Side-chain swaps in a minibinder against YoeB

The surface that this 73-residue minibinder covered on the bacterial endoribonuclease YoeB was made up of a strand near the target's N terminus, the helices that follow it and a loop near the C terminus. It mixed aromatic and aliphatic side chains with charged ones, mostly lysines. All structures and binding outcomes described here were computed, not measured.

Target sequence: MYSIFYDKKALKDIPKLKASKLDSKTKALIDILRENPYQSPPPYEKLQGDLQGAYSRRINIQHRLVYEVIEDIQTVKIISMWSHYEF

Starting binder: MEEYRRIYSKLTKEQSIKLFEKDMIKLNVSEKEIKTLIMILEFIAEQDMTQTILEIFEMVFEEIERKKANGNQ

Co-folded model of the target and the binder:
Amino acid sequence: MYSIFYDKKALKDIPKLKASKLDSKTKALIDILRENPYQSPPPYEKLQGDLQGAYSRRINIQHRLVYEVIEDIQTVKIISMWSHYEF
Amino acid sequence: MEEYRRIYSKLTKEQSIKLFEKDMIKLNVSEKEIKTLIMILEFIAEQDMTQTILEIFEMVFEEIERKKANGNQ
Repeated sequence: MYSIFYDKKALKDIPKLKASKLDSKTKALIDILRENPYQSPPPYEKLQGDLQGAYSRRINIQHRLVYEVIEDIQTVKIISMWSHYEF
Repeated sequence: MEEYRRIYSKLTKEQSIKLFEKDMIKLNVSEKEIKTLIMILEFIAEQDMTQTILEIFEMVFEEIERKKANGNQ
């Protein structure tokens, strides 16, 4: 079982999730991360570029849950919950 | 800050939120902002609440110091 740690950026996303009624869906994804951050389904992507080493799971068509897995301390660091889908 | 860690680490989730609200009122944080901060704490309530509370205190103290530097108090 993994611990969840919220980065300061991710904390600021929570009111936005609540206002958009995405908080329950996002919590469900975080519960999956707590049990197994590599569980698929639901699918996840390994990010590249500035966020290399991080992972992404879709919350809806516009927003992604972005996180890192810190295996040394069995912790999932939540980086963002308000990231937009890139087209 | 170490004192806050010892106090909050001994509390239940509900007790932590109640004490946090009182502490924010004492620091003159607006009612609107306090409600937002409590929403954040309730979202994360199952994990890392003490550490999150400490991080919020740090952000609040930094804002207070910034306002003092601007002469707003």

Each variant carried one swap and was compared with the reference, meaning the best design up to that point.

E46P replaced binder Glu46, which sat near the beginning of the fourth helix and had no lasting contact with YoeB. This variant was predicted to be a much stronger binder than the start, and it became the reference. Pro46 also stayed off the target, but binder Asp48 gained a salt bridge to target Arg34. Binder Phe43 and Gln51 reached target Thr26 and Phe5, respectively, while binder Gln47 left target Ile4. Proline suits the first turn of a helix, and its rigid backbone may have helped position these neighbours.

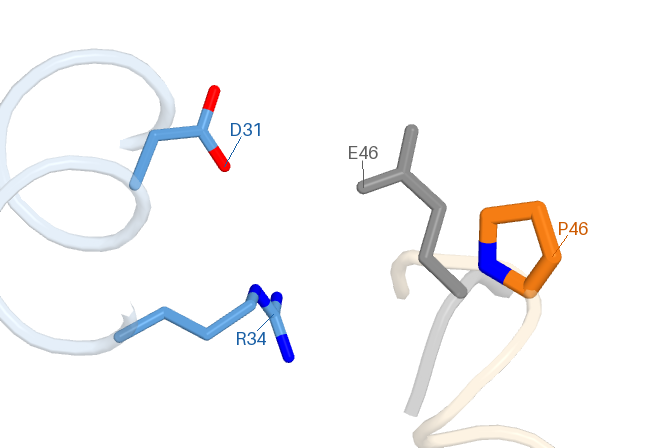
E46P is shown with the old side chain in gray, the new one in orange and target Asp31 and Arg34 in blue. The close-ups each come from a single predicted structure, whose polar contacts are dashed; the text follows the consensus of the predictions, so the two can differ.

I44F changed binder Ile44, which lay against target Tyr6 from the loop between the third and fourth helices. The computed verdict was greatly reduced binding. The ring touched target Tyr6, Leu11 and Ile14, but binder Ile40 and Thr52 both lost Leu11, suggesting that the extra bulk displaced well-fitted neighbours.

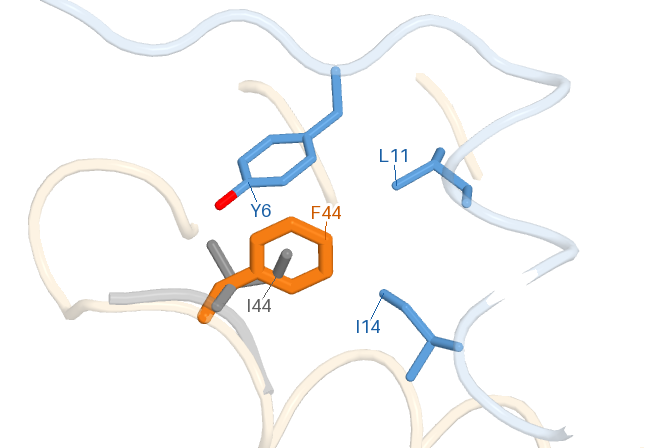
I44F is shown with target Tyr6, Leu11 and Ile14.

F43A removed the ring of Phe43, in the binder's third helix, from a pocket formed by target Tyr6, Ile14, Leu17, Asp23, Thr26, Lys27, Ile30 and Met81. Per the model, the swap severely impaired recognition of the target. Alanine only grazed Ile14 and presumably left the largely nonpolar pocket unfilled.

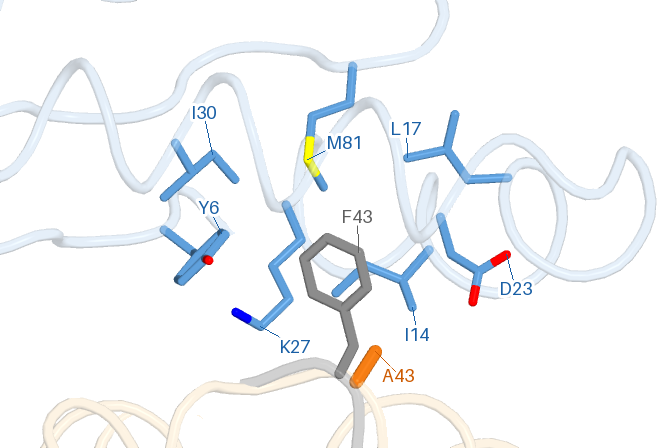
F43A is shown among target Tyr6, Ile14, Leu17, Asp23, Lys27, Ile30 and Met81.

F43M put a flexible nonpolar chain in place of the same pocket-filling ring. As a variant of the reference, it was predicted to be a weaker binder. Methionine kept target Ile14, Leu17, Asp23, Thr26 and Lys27 but missed Tyr6, Ile30 and Met81, probably because it lacked the ring's breadth.

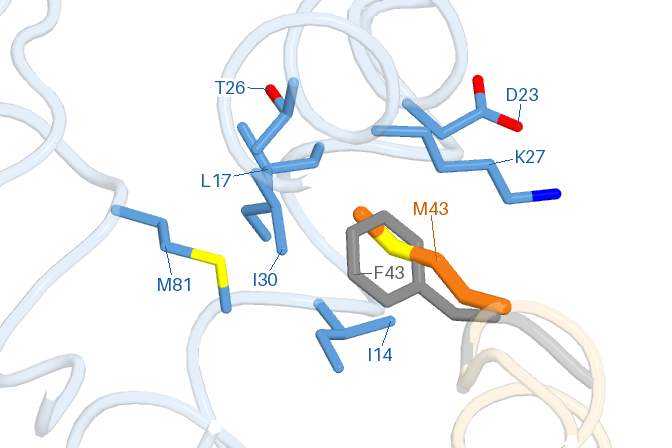
F43M is shown among target Ile14, Leu17, Asp23, Thr26, Lys27, Ile30 and Met81.

F43Y added a hydroxyl to the ring in that pocket. The predicted verdict was reduced binding. Tyrosine touched target Ile14, Asp23 and Lys27 and hydrogen-bonded with Lys27, but it lost the rest of the pocket. Accommodating the polar tip may have shifted the ring away from the nonpolar lining.

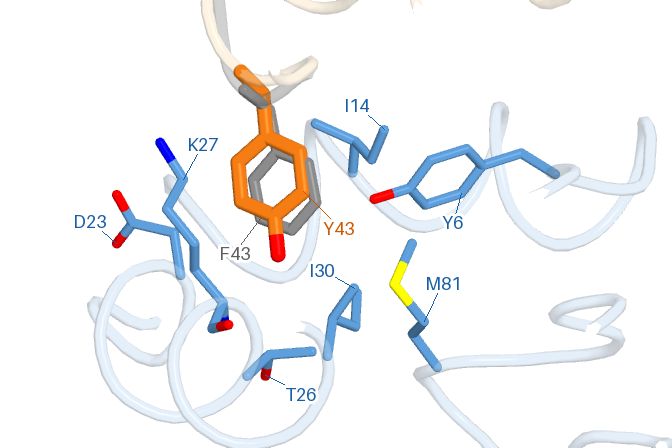
F43Y is shown among target Tyr6, Ile14, Asp23, Thr26, Lys27, Ile30 and Met81.

D48S took the charge from Asp48, in the binder's fourth helix, which had formed the salt bridge with target Arg34. In the model, recognition was greatly impaired. Serine hydrogen-bonded to the backbone of target Ile4 and touched Tyr6, while binder Phe43 lost target Thr26. The new contacts apparently could not replace the charge pair.

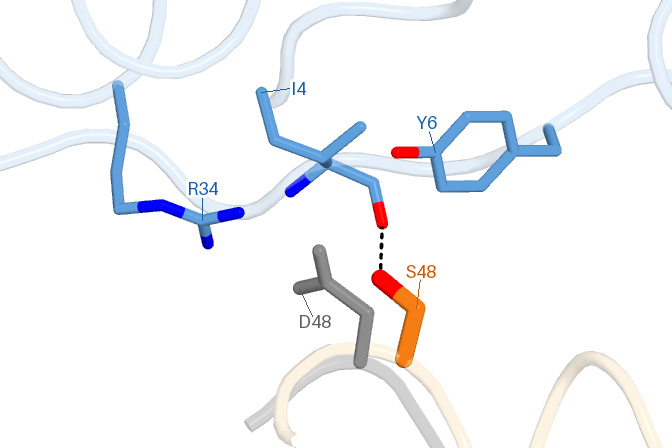
D48S is shown with target Ile4, Tyr6 and Arg34.

Q51G removed the side chain of binder Gln51, which rested on target Phe5 from the next turn of the same helix. The variant was predicted to bind more weakly. Glycine only brushed target Ile4 and Phe5, although binder Asp48 and Thr52 gained hydrogen bonds with target Tyr6. Glycine's tendency to destabilize helices was a plausible cause.

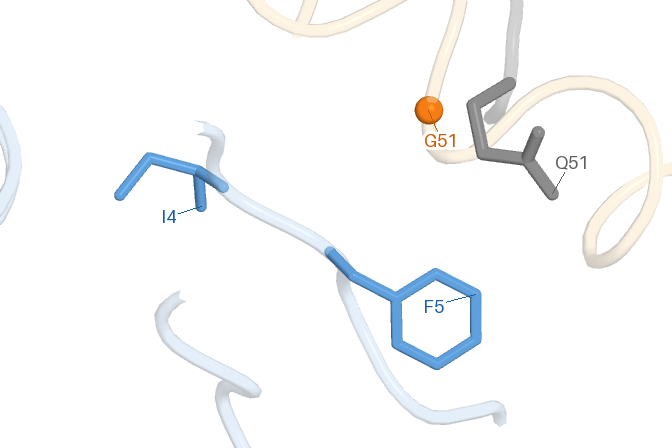
Q51G is shown with target Ile4 and Phe5.

Q47E put a negative charge on Gln47, a residue of the binder's fourth helix that leaned on target Arg34. The computed verdict was essentially unchanged binding, and the swap was not kept. Glutamate lay against Arg34 without forming a salt bridge, which may explain why the complementary charge brought no gain.

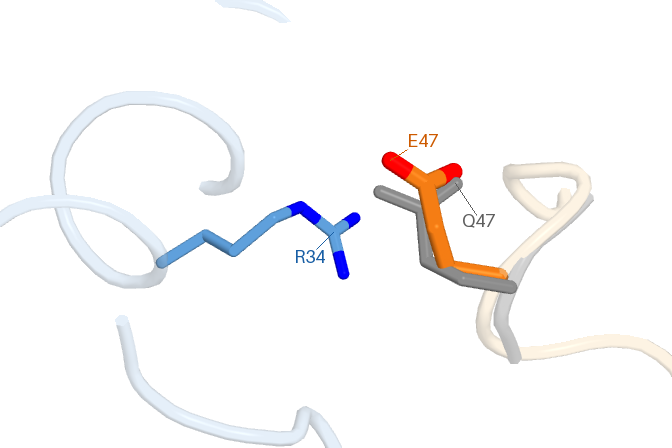
Q47E is shown with target Arg34.

T52F enlarged binder Thr52, which touched target Leu11 from the fourth helix. Per the model, the swap badly impaired recognition. The ring reached target Tyr6 as well as Leu11, and binder Glu55 shifted from target Lys8 to Phe5. Binder Ile40 and Gln51 lost target Pro15 and Phe5, respectively. Such scattered changes suggested that the ring had wedged the binder out of position.

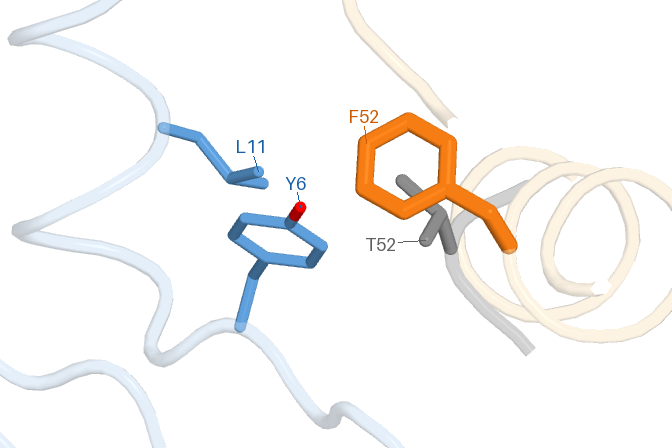
T52F is shown with target Tyr6 and Leu11.

D48Y exchanged binder Asp48, the partner of target Arg34, for a neutral aromatic residue. This variant was predicted to be a much weaker binder. Tyrosine touched target Ile4 and hydrogen-bonded to its backbone, but the salt bridge was gone and binder Gln47 also lost Arg34. A new salt bridge between binder Glu42 and target Lys18 seemingly did not compensate.

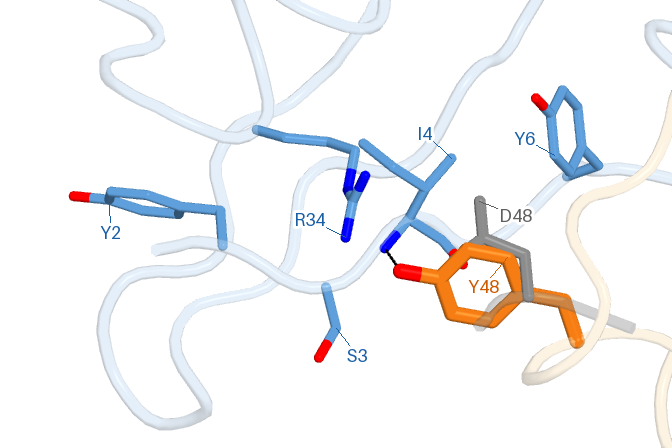
D48Y is shown with target Tyr2, Ser3, Ile4, Tyr6 and Arg34.

I44Y placed a tyrosine in the binder's loop, where Ile44 had met target Tyr6. The predicted verdict was greatly reduced binding. The variant could not be placed reliably on the target, so no contacts could be assigned. As with phenylalanine, the ring may have been too large for the site.

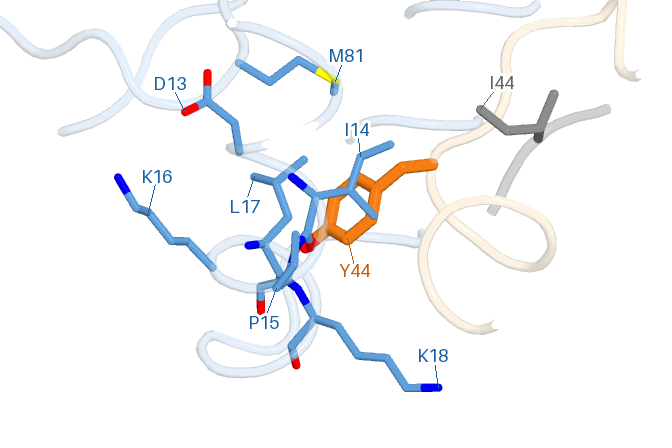
I44Y is laid onto the reference's pose, with target Asp13 through Lys18 and Met81 drawn.

E55T shortened and neutralized Glu55, in the binder's fourth helix, which had touched target Lys8 and Leu11. Per the model, the swap probably enhanced recognition, and the variant became the reference, carrying both E46P and E55T. Threonine kept only Leu11, so no added contact explained the gain. A compact, uncharged side chain may simply have been a better neighbour for that leucine.

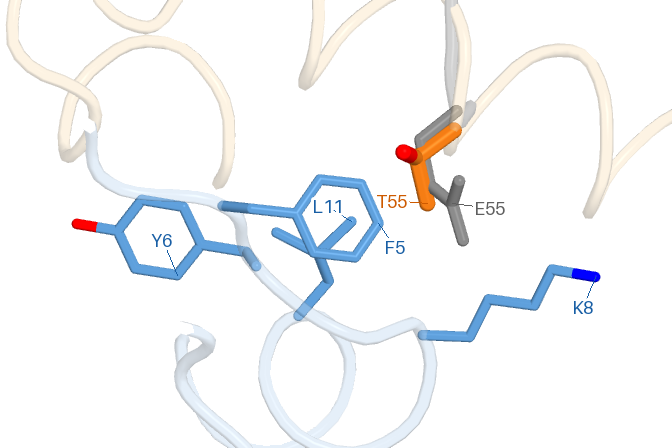
E55T is shown with target Phe5, Tyr6, Lys8 and Leu11.

D48W replaced binder Asp48, which in this reference touched target Ile4 as well as pairing with Arg34. The variant was predicted to bind far more weakly. Tryptophan hydrogen-bonded to target Ser3 and the backbone of Ile4 and lay against Phe5. Binder Thr36 gained target Pro15, while binder Phe43 lost target Thr26. All three replacements of Asp48 gave up the Arg34 salt bridge, making its loss the likeliest shared cause.

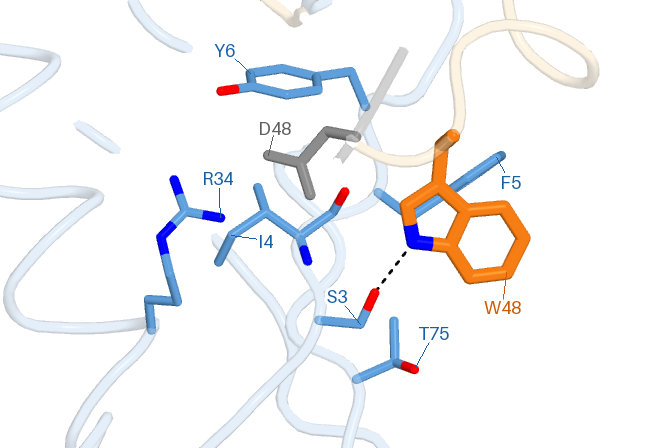
D48W is shown with target Ser3, Ile4, Phe5, Tyr6, Arg34 and Thr75.

M39E introduced an acid at Met39, in the binder's third helix, which rested against target Pro15 and Lys18. The computed verdict was about the same binding, and the reference was retained. Glutamate kept both contacts, though binder Asp48 lost target Ile4. The nonpolar stem of glutamate may have stood in adequately for methionine.

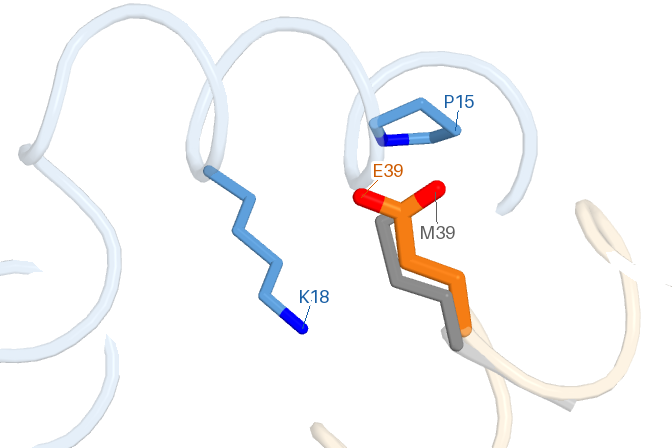
M39E is shown with target Pro15 and Lys18.

G71N added a side chain to Gly71, in the binder's C-terminal tail, which made no persistent contact with YoeB. Per the model, the swap probably left recognition intact, and it was not carried forward. Asparagine also stayed clear of the target, presumably too far away to matter, although binder Asp48 again lost target Ile4.

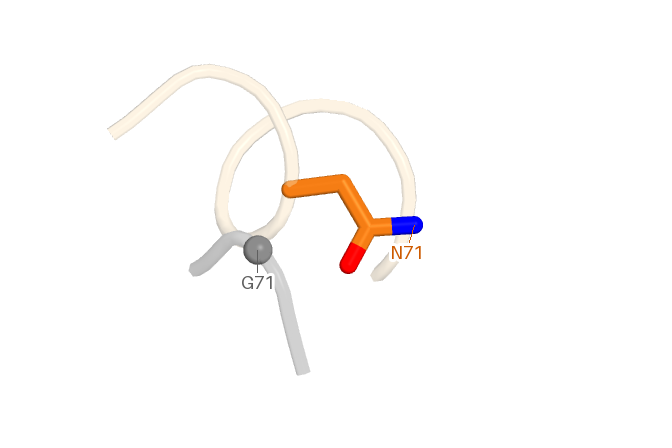
G71N is shown with no target residue near enough to draw.

Q51L put leucine in place of binder Gln51, which lay against target Phe5. The variant was predicted to be about as effective a binder as the reference, which stayed in place. Leucine had no consistent contact with the target, so touching Phe5 from here appeared dispensable. Leucine favors helices and glycine does not, which supported the idea that Q51G had acted through the backbone.

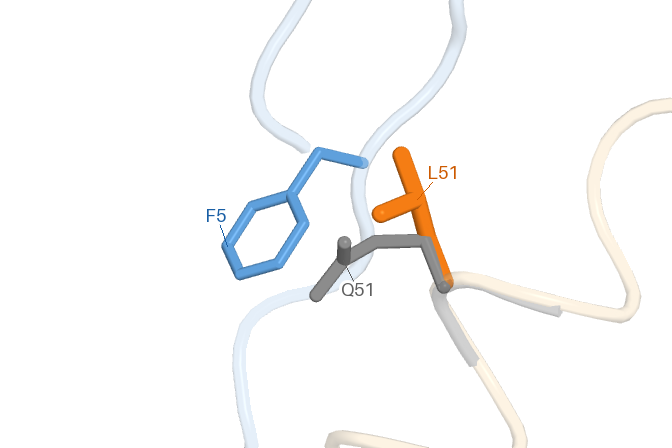
Q51L is shown with target Phe5.

The best design overall carried E46P and E55T and was predicted to bind far better than the start, with a confidently modelled interface.

Final binder: MEEYRRIYSKLTKEQSIKLFEKDMIKLNVSEKEIKTLIMILEFIAPQDMTQTILTIFEMVFEEIERKKANGNQ

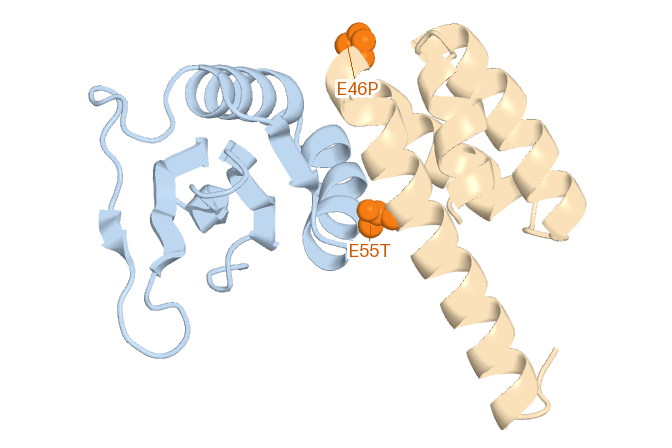
The whole final complex is shown with the target in pale blue, the binder in pale orange and the side chains that differ from the start, Pro46 and Thr55, as orange spheres.

Taken together, the predictions favored a binder with two anchors. One was phenylalanine at position 43, filling the pocket around target Tyr6, Ile14, Ile30 and Met81, where methionine and tyrosine did worse and alanine far worse. The other was aspartate at 48, paired with target Arg34, for which hydrogen bonds to the target's strand were no substitute. Proline at 46 was strongly favored without touching the target, perhaps because it positioned the anchors on either side of it.

Around target Tyr6 and Leu11, the predictions favored compact side chains on the binder: isoleucine at 44 and threonine at 52 and 55. Binder positions 39 and 47 tolerated glutamate, and 51 tolerated leucine. In the final model, binder Ile40 covered target Leu11, Ile14 and Pro15, and binder Met59 met target Lys8 and Lys12. Salt bridges joined binder Glu42 to target Lys18 and binder Glu58 and Glu62 to target Lys8, though none of these five binder positions was varied. The changes to avoid, by these predictions, were aromatic rings at 44 or 52, glycine at 51, and giving up either the phenyl ring at 43 or the negative charge at 48.